Designing an antibody Fv against an ArsR family transcriptional regulator

A polar protein surface poses a problem of exchange: its charged and hydrogen-bonding groups are already well served by water, and a binder must replace the water it displaces with suitable partners. The site considered here, on an ArsR family transcriptional regulator from Bellilinea, presents arginines, glutamines, a histidine and an aspartate across short helices and a connecting loop. All structures and binding effects described below are computed, not measured.

Target sequence: MNYQQLAELFGALANPARLQILFLLVKKPLCVSDLCHCTQRRQAYISQQLMVLRSAGIVEYEKSGWKVCYRLADSWQAEFVRLFFEELYHNHNLNVTHITFR

Starting design: VH: QVQLQQPGAELVKPGASVKLSCKASGYTFTDAFIHWVKQRPGRGLEWIGRIYPGDGTTAYNEKFKSKATLTVDKPSSTAYMALSSLTSADSAVYYCARYDHPTNSGFDYWGQGTTLTVSS VL: QAVVTQESALTTSPGETVTLTCRSSTGAVTDEYQFNWVQEKPDHLFTGLIGGDSNRVPGVPARFSGSLIGDKAALTITGGQTEDEAIYFCALAQPDGWVFGGGTKLTVL

A model of the two together, with the target as the first chain:
Amino acid sequence: MNYQQLAELFGALANPARLQILFLLVKKPLCVSDLCHCTQRRQAYISQQLMVLRSAGIVEYEKSGWKVCYRLADSWQAEFVRLFFEELYHNHNLNVTHITFR
Amino acid sequence: QVQLQQPGAELVKPGASVKLSCKASGYTFTDAFIHWVKQRPGRGLEWIGRIYPGDGTTAYNEKFKSKATLTVDKPSSTAYMALSSLTSADSAVYYCARYDHPTNSGFDYWGQGTTLTVSS
Amino acid sequence: QAVVTQESALTTSPGETVTLTCRSSTGAVTDEYQFNWVQEKPDHLFTGLIGGDSNRVPGVPARFSGSLIGDKAALTITGGQTEDEAIYFCALAQPDGWVFGGGTKLTVL
């Protein structure tokens, strides 16, 4: 990992909607329709954000029959995201619900 | 075939609490969100909050966080909204509405509303 | 909190095309967030018309369509009919919930 790769990761995280998607996916795999409902965003917009996250190696397709679903990937970028949200819970003594829908 | 059944009216005294019901039928109750909306004459519609019957998770309009509590009873396919410390400002028609999850059809089916009257 | 503004009243005639609009006090309505259109008929009869992706709710007549026009959400009724006389509400999504407009009373003469 070098500074260019790290900058690309932070670029992929620099969006409120993408952070909200990742917060939800850290908990469990979710389908696009679930993400739209939880974030009140349109499906085309959510799909665009998921493509950015997938291109950055953070998320990947999750098999769920006929539905399009996503999970955090098995990557160092995804592990950084897991640790980041875990740190928010641990060190800030915050209810994750307060962070997700603001 | 989708229906949301609400009692037509409730009469309560100031300071009391009330629990409004919304019985869903014609679809799988855990597959869609239930939203609650307040209507006062001449004041349009106010969104109160939503609940996902699948896992019980809720979201509330900040104005209503201390007033309303949303719950569900899965066996009876019924959503509930409890309103506390009632005042005359709480007199209104209260609707439940389905937000369809699988097709994203929005607020597609509504209950007929419960007219809540808070009167001394 | 955003204030969502709709025309208070509009008048049309059978067969005419009418467009209702819905704007937010916090800025342009964009394709990021969902918006909905709902019809209220007498005796508090509410039904959904346009869903969160501007999709027509199943069973809603094809004359109803939802779109973005400039910086506003829009409901267009192409070839309006007398039974379309009703109050129409838009609902705009926000990060933490929904805000309804004040409603547009549509009269069909």
């Amino acid at each position: 990992m070098n500074y260019q790769q790290l900058a690309e990761l932070f670029g992929a995280l620099a969006n409120p909607a993408r952070l909200q998607i990742l917060f939800l996916l850290v908990k469990k795999p979710l389908c696009v329709s679930d993400l739209c409902h939880c974030t009140q965003r349109r499906q085309a917009y959510i799909s665009q954000q998921l493509m950015v996250l997938r291109s950055a190696g953070i998320v990947e397709y999750e098999k769920s029959g006929w539905k399009v679903c996503y999970r955090l990937a098995d990557s160092w970028q995804a592990e950084f995201v897991r640790l980041f949200f875990e740190e928010l819970y641990h060190n800030h003594n915050l209810n994750v619900t307060h962070i997700t829908f603001r | 075939q989708v229906q949301l059944q609400q009692p037509g009216a409730e009469l309560v005294k100031p300071g009391a609490s009330v629990k409004l019901s919304c019985k869903a039928s014609g679809y799988t109750f855990t597959d869609a969100f239930i939203h609650w909306v307040k209507q006062r004459p001449g004041r349009g519609l106010e969104w109160i909050g939503r609940i996902y019957p699948g896992d019980g998770t809720t979201a509330y309009n900040e104005k209503f966080k201390s007033k309303a509590t949303l719950t569900v009873d899965k066996p009876s396919s019924t959503a509930y909204m409890a309103l506390s410390s009632l005042t005359s400002a709480d007199s209104a028609v209260y609707y439940c509405a389905r937000y369809d999850h699988p097709t994203n059809s929005g607020f597609d089916y509504w209950g007929q509303g419960t007219t809540l009257t808070v009167s001394s | 909190q955003a204030v969502v503004t709709q025309e208070s009243a509009l008048t049309t005639s059978p067969g005419e095309t009418v467009t209702l609009t819905c704007r937010s006090s916090t800025g342009a309505v964009t394709d990021e967030y969902q918006f909905n259109w709902v019809q209220e008929k007498p005796d508090h009869l509410f039904t959904g018309l346009i869903g969160g992706d501007s999709n027509r709710v199943p069973g809603v007549p094809a004359r109803f369509s939802g779109s973005l026009i400039g910086d506003k959400a829009a409901l267009t009724i192409t070839g309006g009919q007398t039974e379309d006389e009703a109050i129409y509400f838009c609902a705009l999504a926000q990060p933490d919930g929904w805000v309804f407009g004040g409603g547009t009373k549509l009269t069909v003469l």

Numbering runs sequentially along each chain. Binder residues carry the label VH or VL, and unlabelled residues belong to the target.

Trial 1. Calculations indicate that VH Phe33Asn and VL Phe35Glu together are neutral toward complex formation. In CDR-H1, the asparagine lies against His37, as the ring did, and adds a hydrogen bond to its backbone. In CDR-L1, the glutamate gives up the phenylalanine's contact with Arg42 and forms no salt bridge despite its complementary charge. The pose shifts, trading other contacts as well, and neither mutation is kept.

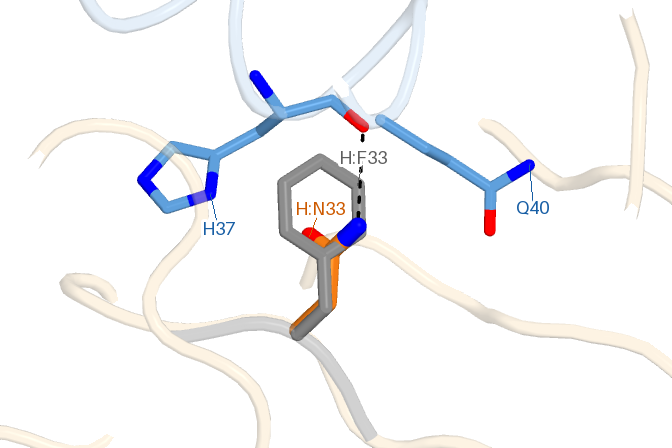
VH Phe33Asn near His37 and Gln40, with the old binder laid onto the new pose; in close-ups the old side chain is gray, the new one orange and target residues blue. Dashes in these pictures mark polar contacts in a single prediction; the text goes by what most predictions agree on, which may be fewer bonds.

Trial 2. For VL Asp53Trp, the predicted verdict is a large loss. This CDR-L2 aspartate rests against Gln43 and hydrogen-bonds to its backbone, whereas the variant yields no reliable model of the complex. A bulky indole is probably a poor substitute for a compact hydrogen-bond acceptor. The aspartate stays.

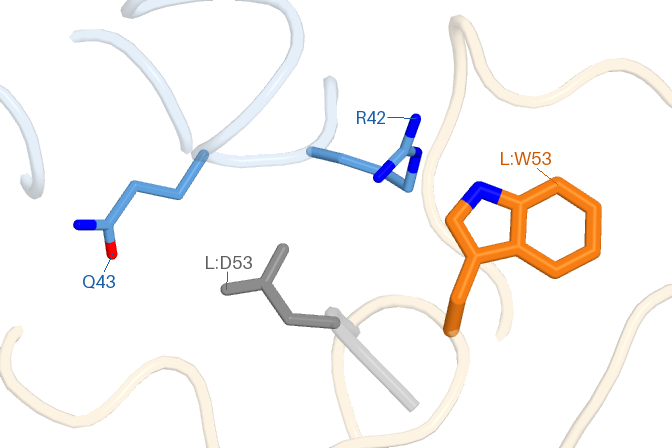
VL Asp53Trp, shown with Arg42 and Gln43.

Trial 3. With VH His101Pro and VL Gln34Phe, predicted affinity falls steeply. The CDR-H3 histidine touches Ser33 and His37 and hydrogen-bonds to Asp34, while the CDR-L1 glutamine bonds to the backbone of Cys36, Gln40 and Arg41. Neither new side chain can form hydrogen bonds, and no dependable pose emerges. Either mutation could be responsible, and both are discarded.

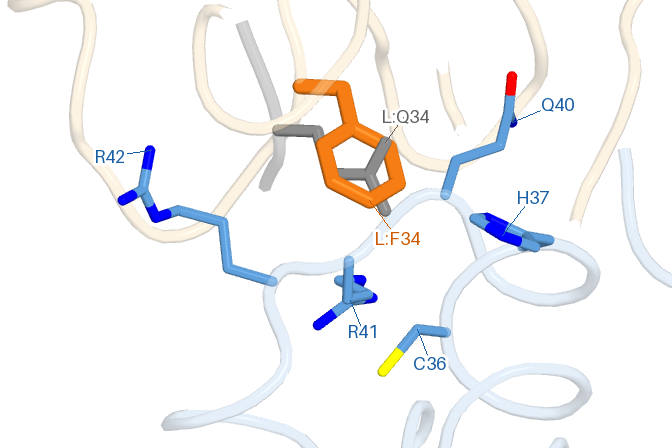
VL Gln34Phe, shown with Cys36, His37, Gln40, Arg41 and Arg42.

Trial 4. VH His101Lys renders the binder more potent in the model. The lysine still lies against Ser33 and Asp34, but turns the hydrogen bond with Asp34 into a salt bridge. It leaves His37, which gains a bond from VH His35. The new charge pair plausibly outweighs the nearness of the like-charged Lys67. This becomes the best design so far.

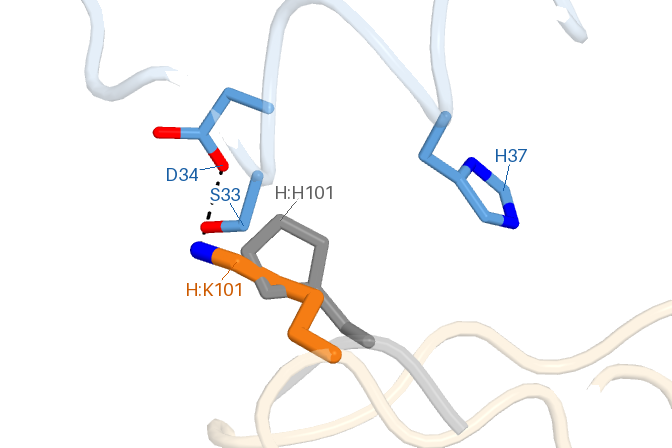
VH His101Lys, shown with Ser33, Asp34 and His37.

Trial 5. VH Tyr99Lys leaves the modelled binder neither more nor less sticky toward the target. In CDR-H3, the lysine lies against His37 just as the tyrosine did, so this contact seems not to need a ring. His37 gains a bond to the backbone of VH Asp100 and loses its contacts with VH His35. The tyrosine stays.

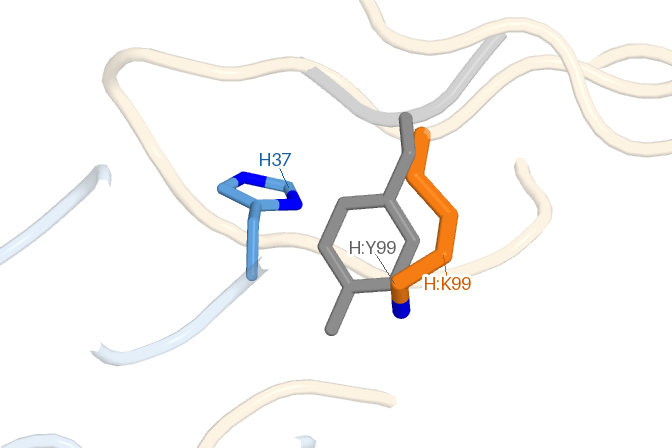
VH Tyr99Lys, shown with His37.

Trial 6. The prediction places VH Arg50Asp level with the best design so far. The CDR-H2 arginine touches His37 and bonds to Gln40 and the Cys38 backbone; the shorter aspartate bonds to His37 instead. VH also gains contacts with Trp66, Thr100 and Phe101 while losing others at His37. These exchanges may offset one another, and the mutation is not adopted.

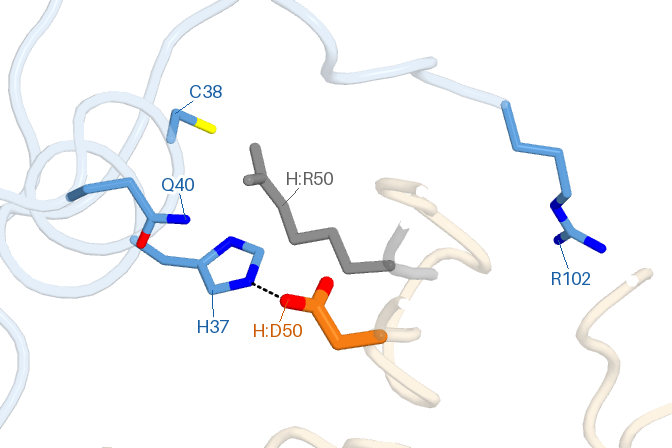
VH Arg50Asp, shown with His37, Cys38, Gln40 and Arg102.

Trial 7. Calculations indicate that VL Asp53Val strongly disfavors complex formation. In the best design so far, the aspartate nestles against Arg42 and Gln43 and bonds to the backbone of Gln43 and Ala44. Valine is similar in size but cannot accept these bonds, and its pose is uncertain. Small size alone appears insufficient, so the aspartate stays.

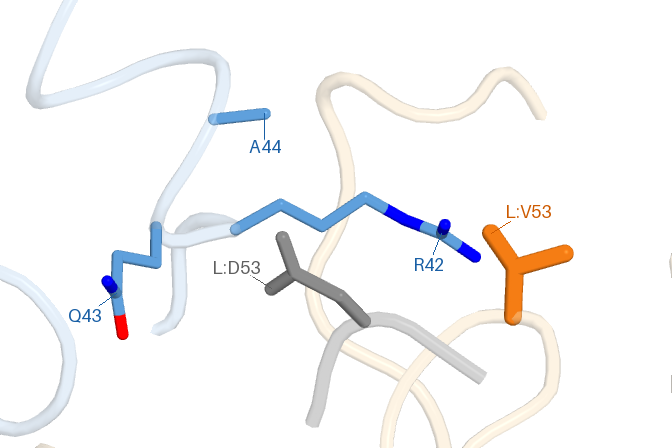
VL Asp53Val laid onto the earlier design's pose, with Arg42, Gln43 and Ala44.

Trial 8. For VL Asp53Glu, the computed verdict is a large loss. Glutamate preserves the charge and adds only a methylene group, yet gives no trustworthy pose. Together with tryptophan and valine, it suggests that the backbone of Gln43 and Ala44 needs an acceptor at just the distance aspartate provides. The mutation is discarded.

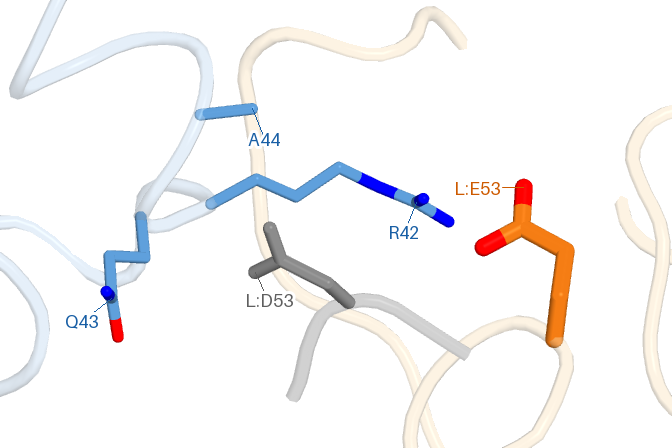
VL Asp53Glu laid onto the earlier design's pose, with Arg42, Gln43 and Ala44.

Trial 9. With VH Lys101Ile and VL Trp98Met, expected affinity drops sharply. Isoleucine cannot maintain the salt bridge to Asp34, and methionine replaces the broad CDR-L3 ring that lies against Gln40 with a flexible chain. The complex cannot be modelled with confidence, and the two effects cannot be separated. Neither mutation is kept.

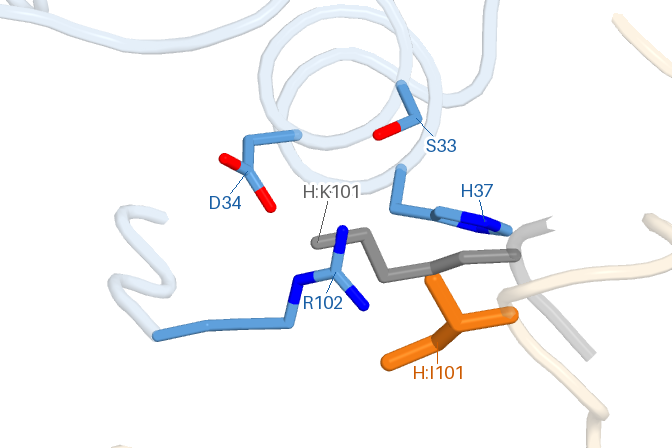
VH Lys101Ile, shown with Ser33, Asp34, His37 and Arg102.

Trial 10. VL Ala93Gly makes the binder a more potent one by prediction. The CDR-L3 alanine presses against Gln40, which the glycine only grazes. VL Tyr33 now meets Gln40, although the VL Pro95 backbone loses its bond to that residue. Removing the methyl group may let Gln40 settle more comfortably between the loops. This becomes the best design so far.

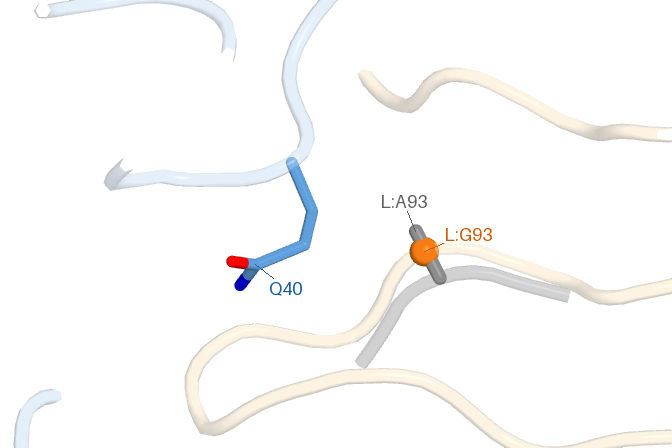
VL Ala93Gly, shown with Gln40.

Trial 11. VH Tyr99Lys and VL Asp31Glu together make the modelled binder stickier. The lysine hardly reaches His37, where the tyrosine rested, but the neighboring CDR-H3 backbone gains bonds to Ser33 and His37. In CDR-L1, the aspartate only brushed Arg42 and Tyr45, while the longer glutamate forms a salt bridge with Arg42. The lysine alone was neutral in trial 5, which points toward the glutamate, though that comparison used an earlier design. Both are carried forward.

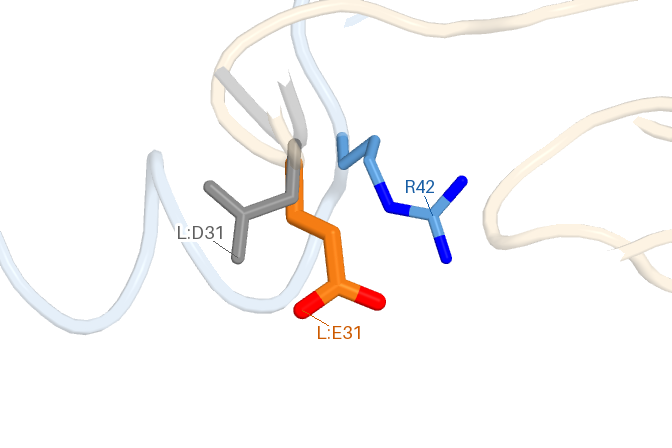
VL Asp31Glu, shown with Arg42.

Trial 12. The prediction places VH Asp55Ser below the best design so far. This CDR-H2 aspartate forms a salt bridge with Lys28, whereas the uncharged serine finds no lasting partner. Some VH contacts with Ser33 and His37 also lapse, while VL gains contacts with Arg42. The missing charge pair is the simplest explanation, and the aspartate stays.

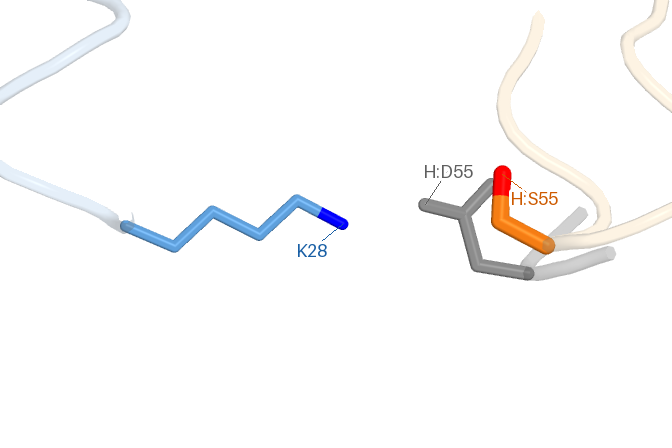
VH Asp55Ser, shown with Lys28.

Trial 13. Calculations indicate that VL Gly93Ser strongly disfavors complex formation. Serine, like glycine, scarcely contacts Gln40, so its own contacts do not explain the result. Elsewhere, VH Arg50 loses its bonds to the backbone of His37 and Cys38. Since glycine outperforms both alanine and serine, any side chain here may crowd the interface or constrain the loop. The glycine stays.

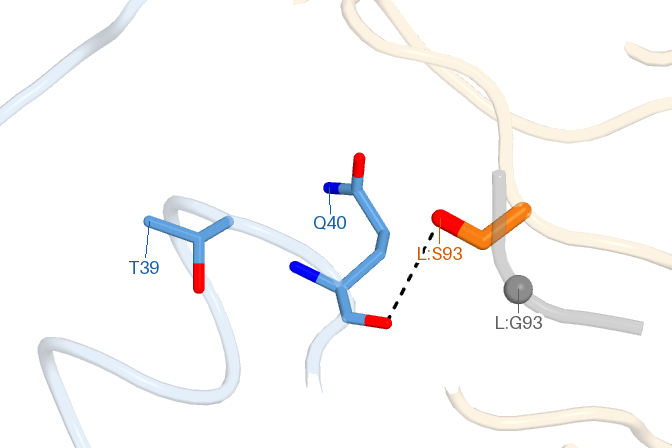
VL Gly93Ser, shown with Thr39 and Gln40.

Trial 14. For VH Lys99Met, the predicted verdict is neutral. Methionine lies against His37 more fully than lysine does, and the VL Tyr33 backbone gains a bond to Arg42, but VH Arg50 and VH Lys101 lose bonds in the region of Ser33 and His37. The position appears to tolerate aromatic, charged and aliphatic side chains. The lysine remains.

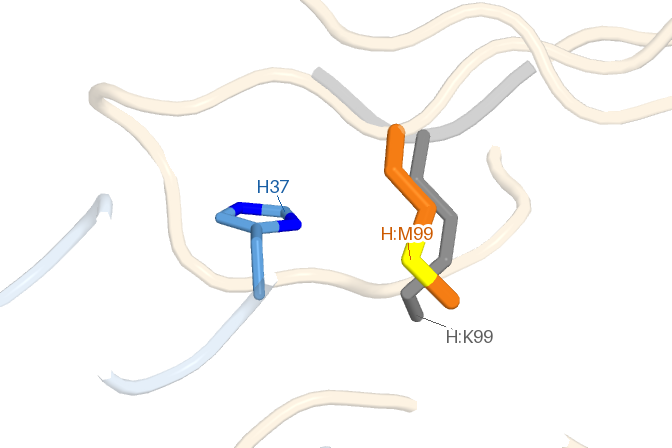
VH Lys99Met, shown with His37.

Trial 15. With VL Gln34Asn and VL Trp98Thr, computed affinity falls steeply. The shorter asparagine holds on to Gln40 but loses the glutamine's bonds to the backbone of Cys36 and Arg41. Threonine makes only glancing contact with Gln40, where tryptophan offered a broad face, and VH Arg50 lets go of His37 and Cys38. Lost reach and lost packing may both contribute. Neither mutation is kept.

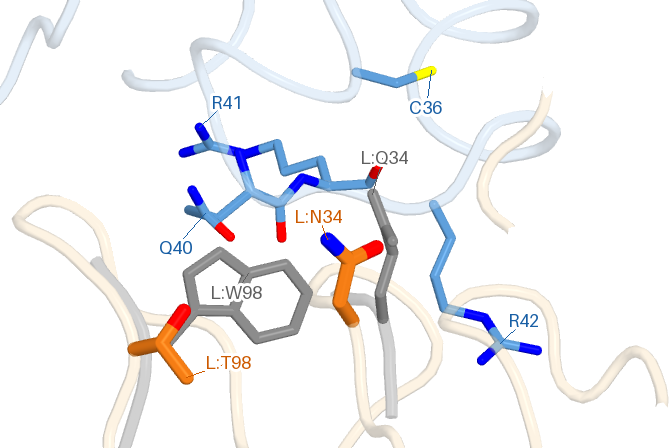
VL Gln34Asn and VL Trp98Thr, shown with Cys36, Gln40, Arg41 and Arg42.

Trial 16. VH Phe33Asp is predicted to render the binder less potent. A hydrogen bond to His37 replaces the ring's packing against it, and VH Asn104 also loses touch with that histidine. Asparagine kept the packing and was tolerated in trial 1, albeit alongside another mutation. The cost may therefore lie in giving up that packing or in desolvating a charge. The phenylalanine stays.

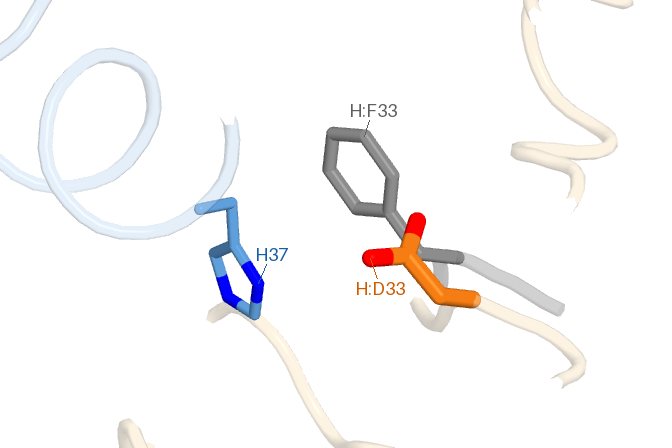
VH Phe33Asp, shown with His37.

Trial 17. VL Gly97Ala leaves the modelled binder about as sticky as before. Both residues merely skim Gln40 from CDR-L3, and the VL Pro95 backbone regains its bond to Gln40 without evident benefit. There seems to be room for a methyl group here, but little for it to do. The mutation is not adopted.

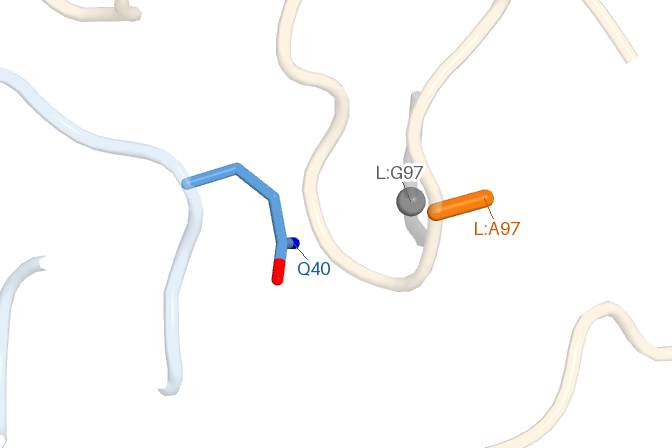
VL Gly97Ala, shown with Gln40.

Trial 18. The prediction places VH Pro102Leu below the best design so far. The CDR-H3 proline is only lightly in touch with Ser33, while leucine reaches Trp66. However, VH Asn104 loses its contact with His37, and the VL Asp53 backbone its bond to Arg42. Proline may help by restraining the loop, a service the new hydrophobic contact does not replace. The proline stays.

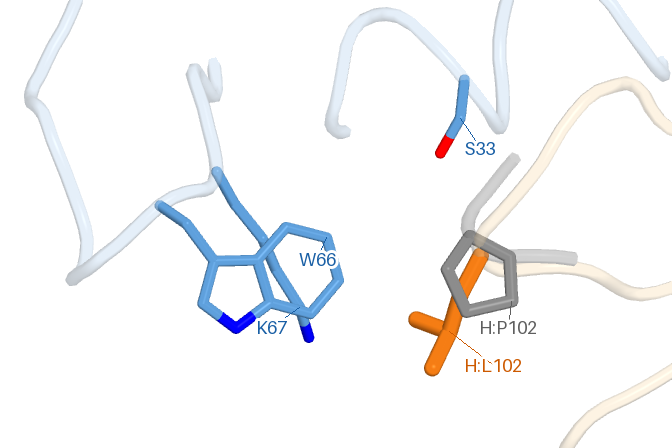
VH Pro102Leu, shown with Ser33, Trp66 and Lys67.

The best design overall is that of trial 11, carrying VH Tyr99Lys, VH His101Lys, VL Asp31Glu and VL Ala93Gly. It is predicted to bind far better than the starting design, and its interface is modelled with confidence.

Final design: VH: QVQLQQPGAELVKPGASVKLSCKASGYTFTDAFIHWVKQRPGRGLEWIGRIYPGDGTTAYNEKFKSKATLTVDKPSSTAYMALSSLTSADSAVYYCARKDKPTNSGFDYWGQGTTLTVSS VL: QAVVTQESALTTSPGETVTLTCRSSTGAVTEEYQFNWVQEKPDHLFTGLIGGDSNRVPGVPARFSGSLIGDKAALTITGGQTEDEAIYFCALGQPDGWVFGGGTKLTVL

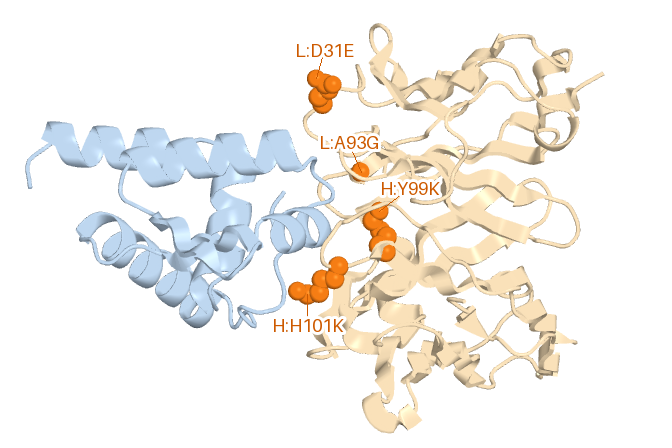
The whole final complex, with the target pale blue, the binder pale orange and the side chains that differ from the start as orange spheres.

The predictions favor a binder that fits the target's exposed backbone from Cys36 to Ala44 with polar groups of suitable length. Aspartate at VL 53 is the clearest case, since even glutamate is strongly disfavored. Around Gln40, they favor glycine at VL 93, together with glutamine at VL 34 and tryptophan at VL 98, although the last two are tested only in paired mutations.

They also favor matching the surrounding charges: lysine at VH 101 for Asp34, aspartate at VH 55 for Lys28 and, less certainly, glutamate at VL 31 for Arg42. VL Glu32 pairs with Arg41 but is untested. Phenylalanine at VH 33 and proline at VH 102 are worth retaining, while VH 50, VH 99 and VL 97 tolerate the substitutions tried. The changes to avoid, on these predictions, are replacing the backbone-binding or charge-paired residues with hydrophobic ones, altering the reach of VL Asp53, adding a side chain at VL 93 and placing an acid at VH 33.